# Substitutions in an antibody against Sulfobacillus THEM4

The target was the acyl-coenzyme A thioesterase THEM4 from Sulfobacillus, or possibly one domain of it. The antibody's site covered several strands, a loop joining two of them, and the end of a nearby helix.

Target sequence: MDEWQNNPCFICGNQNDQGMHVHFTYLPQEHLVQAEVVVTESWQGFKGIVHGGIIAGLLDDAMWHILWNETHVVSMTADLRVRYRKPLYINTPLLVIGKLVESTRRLMRAQAFIEQNQEVMASSEGTFLPAKGLHE

Starting antibody Fv: VH: QVQLVQSGAEVKKPGASVKVSCKAFGYDIIKFAIHWVRQAPGQGLEWVGWIFPRIGLTNYAQKFQGRVTMTRDTSISTAYMELSRLRSDDTAVYYCARIKAPSPDSGGFAYWGQGTMVTVSS VL: DIQMTQSPSSVSASVGDRVTIACRASQSVGNELNWYQQRPGKAPQLLIYAASNLQSGVPSRFSGSGSGTDFTLTINSLQPEDFATYYCQQYYYNPLTFGGGTKLEIK

Predicted starting complex, target first:
Amino acid sequence: MDEWQNNPCFICGNQNDQGMHVHFTYLPQEHLVQAEVVVTESWQGFKGIVHGGIIAGLLDDAMWHILWNETHVVSMTADLRVRYRKPLYINTPLLVIGKLVESTRRLMRAQAFIEQNQEVMASSEGTFLPAKGLHE
Amino acid sequence: QVQLVQSGAEVKKPGASVKVSCKAFGYDIIKFAIHWVRQAPGQGLEWVGWIFPRIGLTNYAQKFQGRVTMTRDTSISTAYMELSRLRSDDTAVYYCARIKAPSPDSGGFAYWGQGTMVTVSS
Amino acid sequence: DIQMTQSPSSVSASVGDRVTIACRASQSVGNELNWYQQRPGKAPQLLIYAASNLQSGVPSRFSGSGSGTDFTLTINSLQPEDFATYYCQQYYYNPLTFGGGTKLEIK
Repeated sequence: MDEWQNNPCFICGNQNDQGMHVHFTYLPQEHLVQAEVVVTESWQGFKGIVHGGIIAGLLDDAMWHILWNETHVVSMTADLRVRYRKPLYINTPLLVIGKLVESTRRLMRAQAFIEQNQEVMASSEGTFLPAKGLHE
Repeated sequence: QVQLVQSGAEVKKPGASVKVSCKAFGYDIIKFAIHWVRQAPGQGLEWVGWIFPRIGLTNYAQKFQGRVTMTRDTSISTAYMELSRLRSDDTAVYYCARIKAPSPDSGGFAYWGQGTMVTVSS
Repeated sequence: DIQMTQSPSSVSASVGDRVTIACRASQSVGNELNWYQQRPGKAPQLLIYAASNLQSGVPSRFSGSGSGTDFTLTINSLQPEDFATYYCQQYYYNPLTFGGGTKLEIK
């Protein structure tokens, strides 16, 4: 059973009534995760445009999920760099992809991308550290 | 039915480049990565890399980094692999392949193109 | 890179025999191992995925077992069409790597 069934995350938590309920699918041969998402008005910044903080949240969560699927180590974000290339629109399907970059005992790195209308609109790089004793 | 159909055989001289195509039928090419695997005559299988056509994301085996470029044209459901600065030891059959399904039934390469023979000779 | 070592490199057997082919990974790959059959002049075909799951359309005489570093493909009651080369392939670590192959010859 998936130990994340009581996940409170506002991005991927399926038990968080006030969250987005994003579902990530794992692609083990590619070492990727992906999720299709439609962001609603509740998460907009400027009218019709997804808030930059929500974009960062989606990217961060995608990177966390690829690292979890690849290592089964609970980790915490230590550094997150986001590049916002073009606006992401609400009520329009987008794809979030998380990609493994490297994993060692002390340090994990990942990248993520958000695509809308067949174009990459935002991307990220992240550094993650094992969360020892946080979830045992 | 999922089918991958590749371009025809190529004969090239050392130093040239080759571009092999892989056209997808029976599914939306943007939904899965296309992997490339080669096999020199009488030898085993060697993974070259993949492209995820939806955003053009690629991953190459280190051995090919700097010589291989994978691209796609989603409007004609086609992925491409270009190998440059060809050497005689690049002579091989080049296959495109796709996984069976996403997790949890994510298995091996269930769908393969017919292969494209690339011969590099002086 | 994960080295995948297959043994034997070739085997001769008779129709009806039981044949086993071994694949050893240089590090644990969990159950993330596939088996392929390749007939001469043809593309490889998936037989077994995730160590032990039989691909649709593959005869039940084929089976896979093992986990970690040691894996086995078994062919019960060998048939003439089983003359081919067999490859294991791991996908736990990048780059994806294949075993060197085992050529099965019918006596």

All structures and binding effects described here were predicted by computation, not measured in a laboratory. Numbering runs sequentially along each chain rather than following an antibody scheme. Antibody residues are labelled heavy or light, and all others belong to the target.

In the starting model, the target's loop residues Gln29 and Glu30 sat between the antibody chains, among heavy His35, heavy Trp50, heavy Ile99 and light Gln89. CDR-H2 lay across the strands, covering Leu95, Ile97 and Phe113. This design was the first lead.

## Heavy H35K

Heavy H35K was compared with the starting design, and predicted binding favored the start by a wide margin. The CDR-H1 histidine had rested against Gln29 and Glu30 and hydrogen-bonded to the latter. Lysine might seem a natural partner for glutamate, but the mutant could not be placed reliably on the target. The ring's shape and bonding geometry probably mattered more than added positive charge.

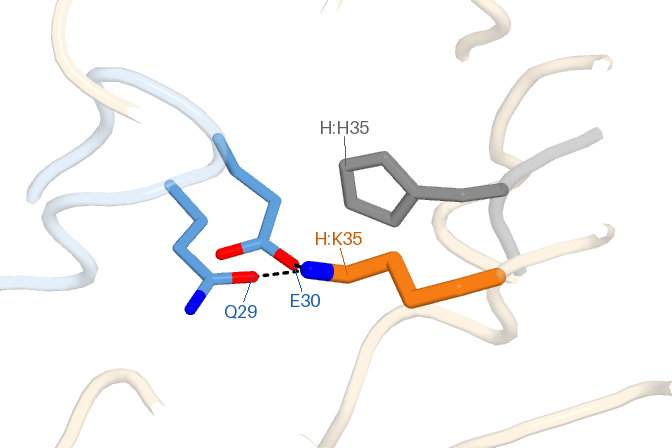
Heavy H35K beside target Gln29 and Glu30, with the old side chain gray, the new one orange and target residues blue. These views use one predicted model apiece and draw its polar contacts as dashes; the description keeps to bonds found in a majority of the models.

## Heavy L57Y

The heavy L57Y mutant was predicted to associate far less readily than the current lead. In CDR-H2, the leucine had lain against Lys99 and Phe113. No dependable binding arrangement emerged for tyrosine, so its contacts were unknown, but its longer, rigid side chain may have been hard to fit against the strands.

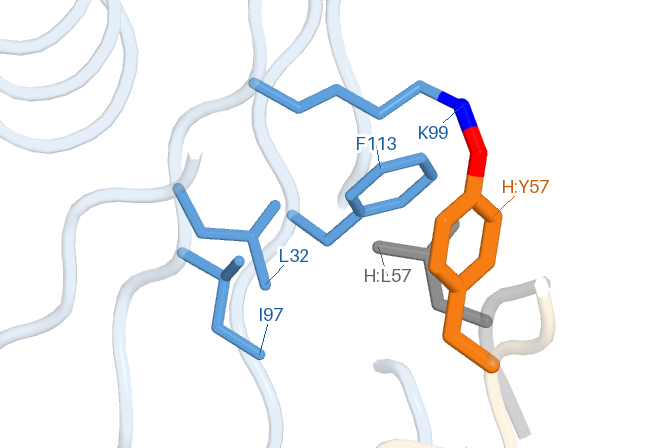
Heavy L57Y with target Leu32, Ile97, Lys99 and Phe113.

## Light Y92R

With light Y92R, computed binding came out stronger than for the current lead. The CDR-L3 tyrosine had only grazed His31 and Glu70, whereas arginine hydrogen-bonded to the Glu70 backbone. Elsewhere, heavy Pro102 gained contact with Thr25. A long, positive hydrogen-bond donor plausibly suited this acidic helix end. The substitution was carried forward.

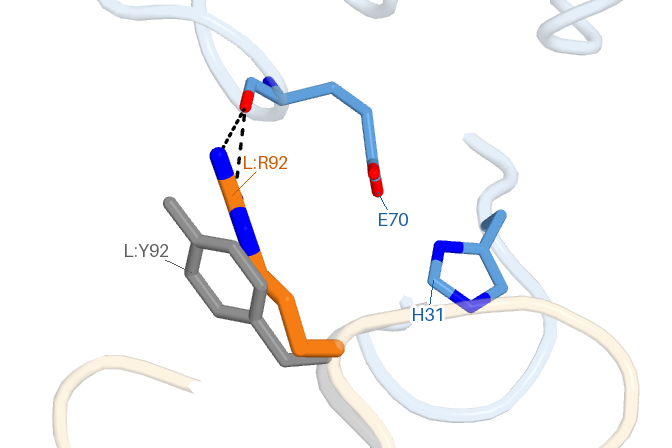
Light Y92R with target His31 and Glu70.

## Heavy R54I+G107Q

Heavy R54I+G107Q was evaluated next and was expected to bind much more weakly than the current lead. Heavy Arg54 in CDR-H2 had formed salt bridges with Glu36 and Glu115, while the backbone of heavy Gly107 in CDR-H3 had hydrogen-bonded to Gln29. The mutant's placement was uncertain. Lost charge pairing, crowding where glycine had been, or both could have been responsible.

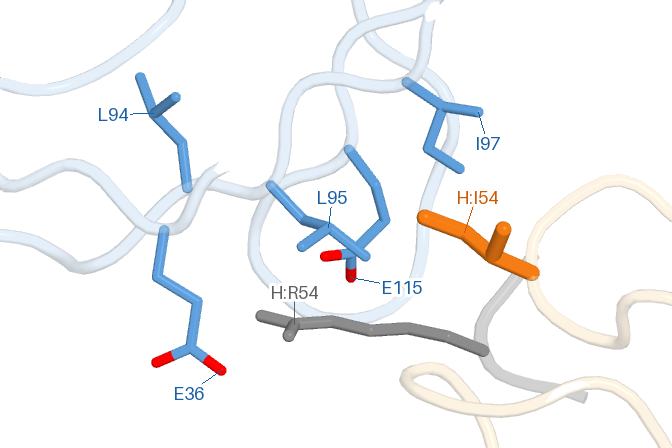
Heavy R54I with target Glu36, Leu94, Leu95, Ile97 and Glu115.

## Light G30R

Light G30R against the current lead was roughly a tie in predicted binding. The CDR-L1 glycine had made no lasting contact, and arginine merely brushed His72, while heavy Pro102 lost its contacts with Thr25 and Leu27. The added reach seemed to bring no net benefit, and the lead was unchanged.

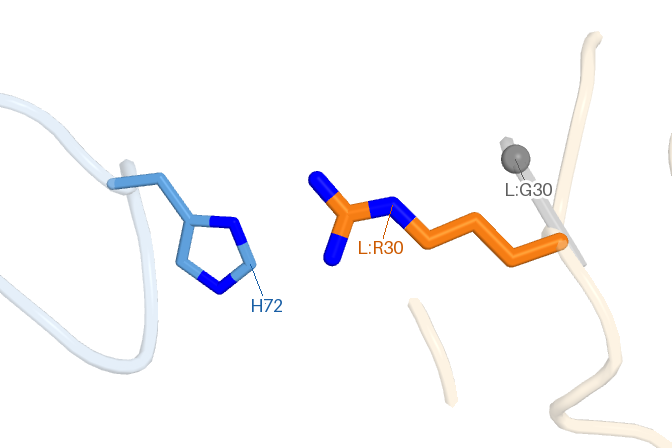
Light G30R with target His72.

## Heavy W50I

The heavy W50I mutant was modelled as associating far less readily than the current lead. The CDR-H2 tryptophan had covered Glu30 and Leu32, where the target's loop joins a strand. No trustworthy complex was obtained with isoleucine. Being hydrophobic was apparently not enough to replace a broad, flat ring.

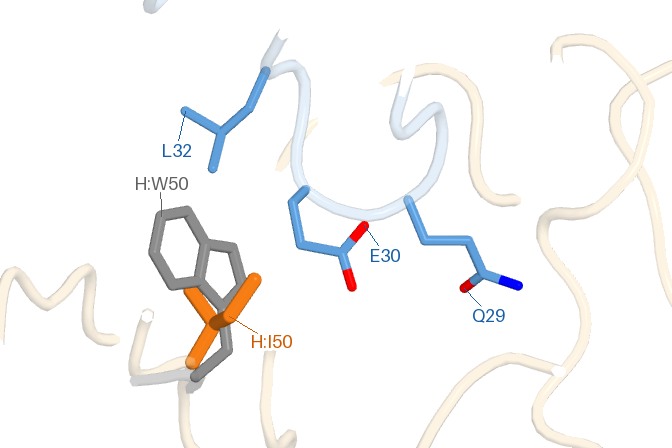
Heavy W50I, laid onto the earlier design's pose, with target Gln29, Glu30 and Leu32.

## Heavy P102L

With heavy P102L, predicted binding was stronger than for the current lead. The CDR-H3 proline had touched Thr25 and Leu27, whereas leucine kept only Leu27, so the contacts alone did not explain the gain. A better hydrophobic fit or a less constrained backbone may have helped. This mutant became the lead.

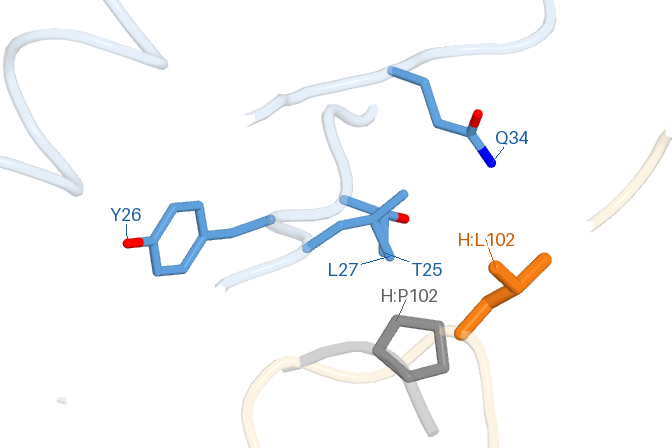
Heavy P102L with target Thr25, Tyr26, Leu27 and Gln34.

## Heavy W50K+L102Q + light R92Y

Heavy W50K+L102Q + light R92Y gave an antibody computed to bind far more weakly than the current lead. Heavy Lys50 replaced tryptophan's packing with a salt bridge to Glu30 and a hydrogen bond to its backbone. Heavy Gln102 traded contact with Leu27 for a hydrogen bond to Gln34. Light Tyr92 gave up arginine's hydrogen bond and salt bridge to Glu70 and only skimmed His31.

Although some contacts appeared elsewhere, heavy Ala33 and heavy His35 lost their packing against the target's loop. The new polar bonds apparently could not make up for what was lost, though no single substitution could be blamed.

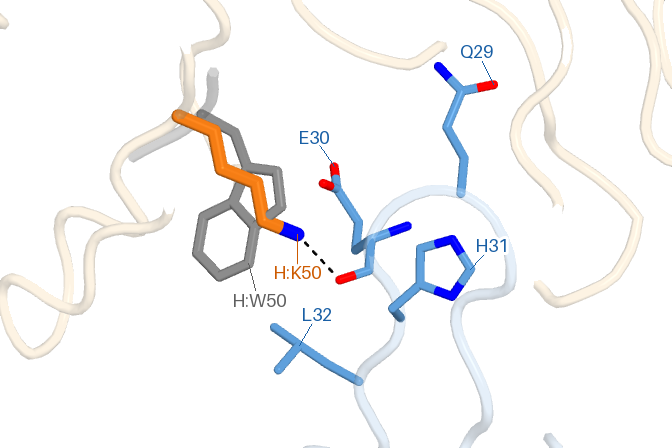
Heavy W50K with target Gln29, Glu30, His31 and Leu32.

## Heavy F52L + light G30R

Heavy F52L + light G30R was set against the current lead, and the predicted advantage went to the mutant. In CDR-H2, heavy Phe52 had pressed on Leu95 and Ile97, while leucine only grazed Leu32 and Ile97. Light Arg30 lightly touched Glu70, Thr71 and His72. Heavy Pro104 gained contact with Tyr26, and heavy Arg54 lost its salt bridge to Glu36.

These changes offered no clear reason for the gain. Light G30R alone had tied in an earlier background, but heavy F52L was never tested separately, so the credit stayed with the pair. Both were kept.

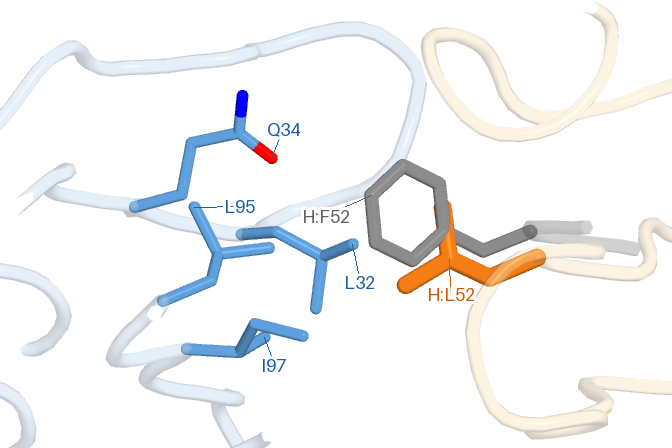
Heavy F52L with target Leu32, Gln34, Leu95 and Ile97.

## Heavy I55V

The heavy I55V mutant was expected to associate less readily than the current lead. The CDR-H2 isoleucine had spanned Ile97, Phe113, Glu115 and Val120. Valine, one carbon smaller, no longer reached Phe113 or Val120. Heavy Arg54 regained its bridge to Glu36, but CDR-H3 lost contact with Tyr26 and Leu27. This largely hydrophobic patch seemed to need the fuller side chain.

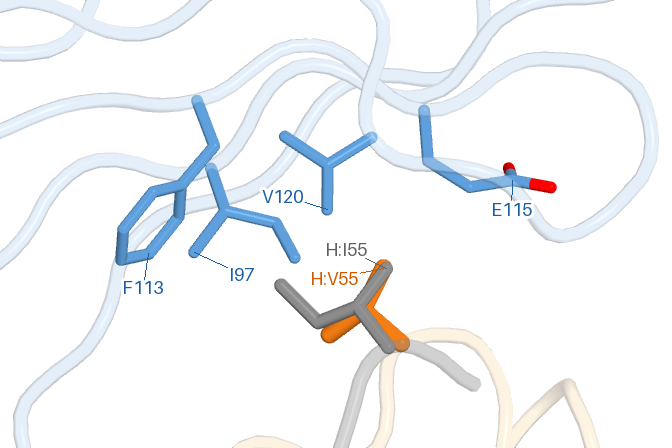
Heavy I55V with target Ile97, Phe113, Glu115 and Val120.

## Heavy S103I

With heavy S103I, modelled binding came out weaker than for the current lead. The CDR-H3 serine had skimmed Thr25, Tyr26 and Leu27. Isoleucine brushed only Thr25, and neighboring heavy Pro104 lost its contact with Tyr26. The branched side chain may have shifted the antibody loop without finding a surface to cover.

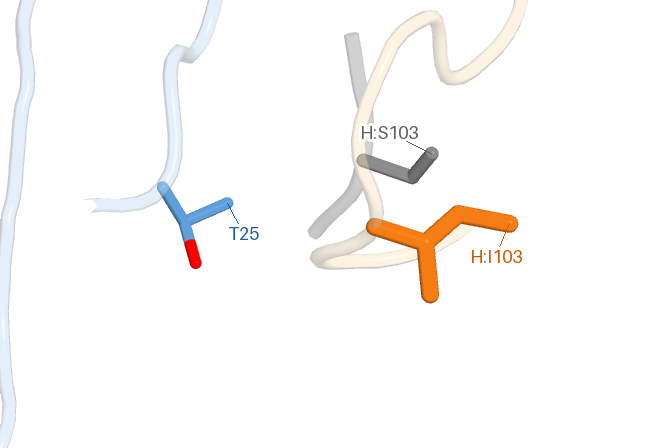
Heavy S103I with target Thr25.

## Heavy R54Y+P104V + light R92S

On evaluation, heavy R54Y+P104V + light R92S was predicted to bind much more weakly than the current lead. The replaced residues had supplied, respectively, a salt bridge to Glu115, packing against Tyr26 and a hydrogen bond to the Glu70 backbone. The mutant's complex was too uncertain to interpret, and the costs of disturbing these separate regions could not be told apart.

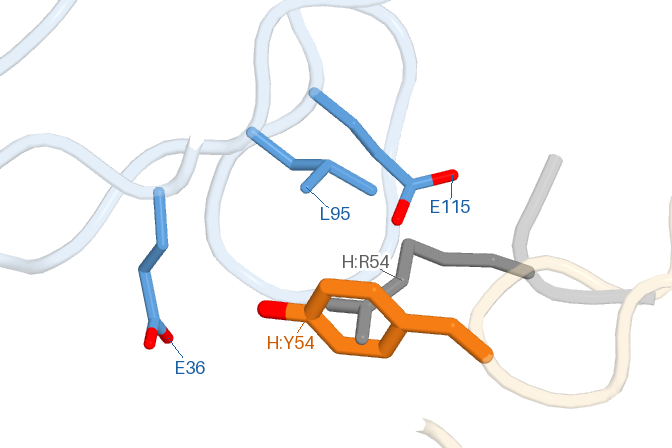
Heavy R54Y with target Glu36, Leu95 and Glu115.

## Heavy R54A

Between heavy R54A and the current lead, computed binding favored the lead. Arginine had lain against Leu95 and paired with Glu115, whereas alanine made only glancing contact with these and Gln118. The heavy Lys31 backbone gained a hydrogen bond to Gln34, but heavy Pro104 lost Tyr26. This isolated change suggested that arginine's reach and charge were useful, consistent with both combined mutants that had removed it.

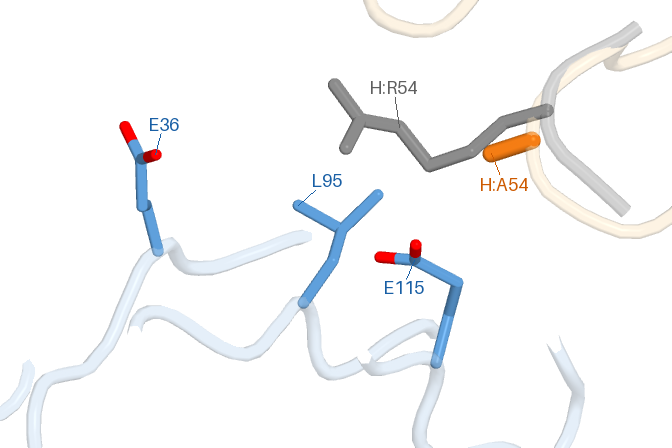
Heavy R54A with target Glu36, Leu95 and Glu115.

## Light N94L

The light N94L mutant was predicted to associate more readily than the current lead. The CDR-L3 asparagine had scarcely reached His31, but leucine settled against it, plausibly offering the ring a better nonpolar surface. Heavy Trp50 gained a hydrogen bond to the Glu30 backbone, while light Arg92 lost its bond to the Glu70 backbone. The substitution was carried forward.

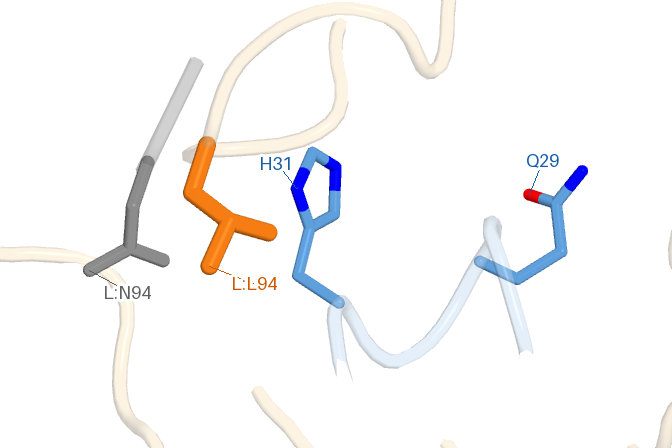
Light N94L with target Gln29 and His31.

## Light E32Y+Q55H+L96S

With light E32Y+Q55H+L96S, computed binding came out stronger than for the current lead. In CDR-L1, light Tyr32 lay against Pro28, where glutamate had made no lasting contact. Light position 55 in CDR-L2 engaged the target neither before nor after. In CDR-L3, light Ser96 kept leucine's faint contact with Gln29 but not with His31.

Elsewhere, heavy Leu57 and the heavy Thr58 backbone engaged Lys99, light Arg30 hydrogen-bonded to the Asn69 backbone, and heavy Lys31 lost a salt bridge to Glu36. Aromatic rings often pack well against proline, but the tyrosine's contribution was not isolated. All three substitutions were kept.

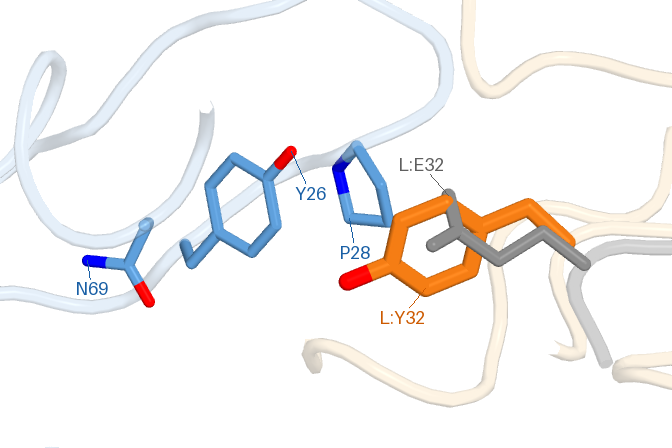
Light E32Y with target Tyr26, Pro28 and Asn69.

## Heavy I99H + light Q89L

Heavy I99H + light Q89L was evaluated and was expected to bind far more weakly than the current lead. In CDR-H3, histidine exchanged isoleucine's packing against Gln29 and Glu30 for a hydrogen bond to Glu30. In CDR-L3, leucine lost glutamine's hydrogen bond to Gln29. Heavy His35 also lost packing against Glu30, heavy Leu102 left Leu27, and light Arg30 lost its bond to Asn69. Together, the substitutions probably upset the arrangement of polar and nonpolar groups around the target's loop, and neither was kept.

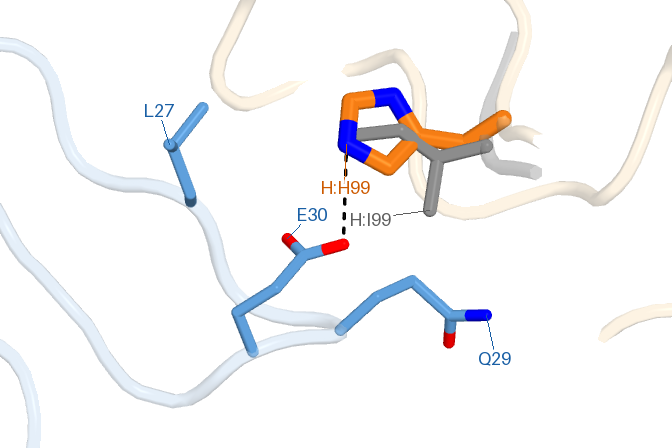
Heavy I99H with target Leu27, Gln29 and Glu30.

## The resulting design

The best design of the series carried heavy F52L+P102L and light G30R+E32Y+Q55H+Y92R+N94L+L96S. Its predicted binding was far better than that of the start, and its interface was modelled with confidence.

Final sequence: VH: QVQLVQSGAEVKKPGASVKVSCKAFGYDIIKFAIHWVRQAPGQGLEWVGWILPRIGLTNYAQKFQGRVTMTRDTSISTAYMELSRLRSDDTAVYYCARIKALSPDSGGFAYWGQGTMVTVSS VL: DIQMTQSPSSVSASVGDRVTIACRASQSVRNYLNWYQQRPGKAPQLLIYAASNLHSGVPSRFSGSGSGTDFTLTINSLQPEDFATYYCQQYRYLPSTFGGGTKLEIK

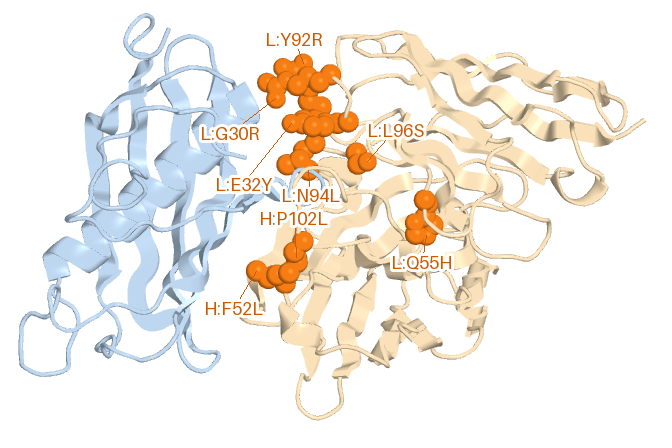
The whole final complex, with the target pale blue, the antibody pale orange and side chains that differ from the start as orange spheres.

## What this target wants from a binder

The predictions favored a closely fitted pocket around target Gln29 and Glu30, with histidine at heavy 35, tryptophan at heavy 50, nonpolar isoleucine at heavy 99, glycine at heavy 107 and hydrogen-bonding glutamine at light 89. The last three were tested only in combinations. Over the strands, they favored arginine at heavy 54 to pair with Glu115, and well-sized aliphatic side chains: isoleucine at heavy 55 and leucine at heavy 57.

Around that core, predicted binding improved with leucines at heavy 102 and light 94, facing Leu27 and His31, and with arginine at light 92 near Glu70. Heavy Leu52, light Arg30 and light Tyr32 were favored only as parts of combined changes.

The predictions argued against shrinking heavy Trp50, heavy Arg54 or heavy Ile55, and against adding bulk at heavy 57 or heavy 103. They also disfavored mutants that gave up close packing around Glu30, even when a new salt bridge or hydrogen bond formed there.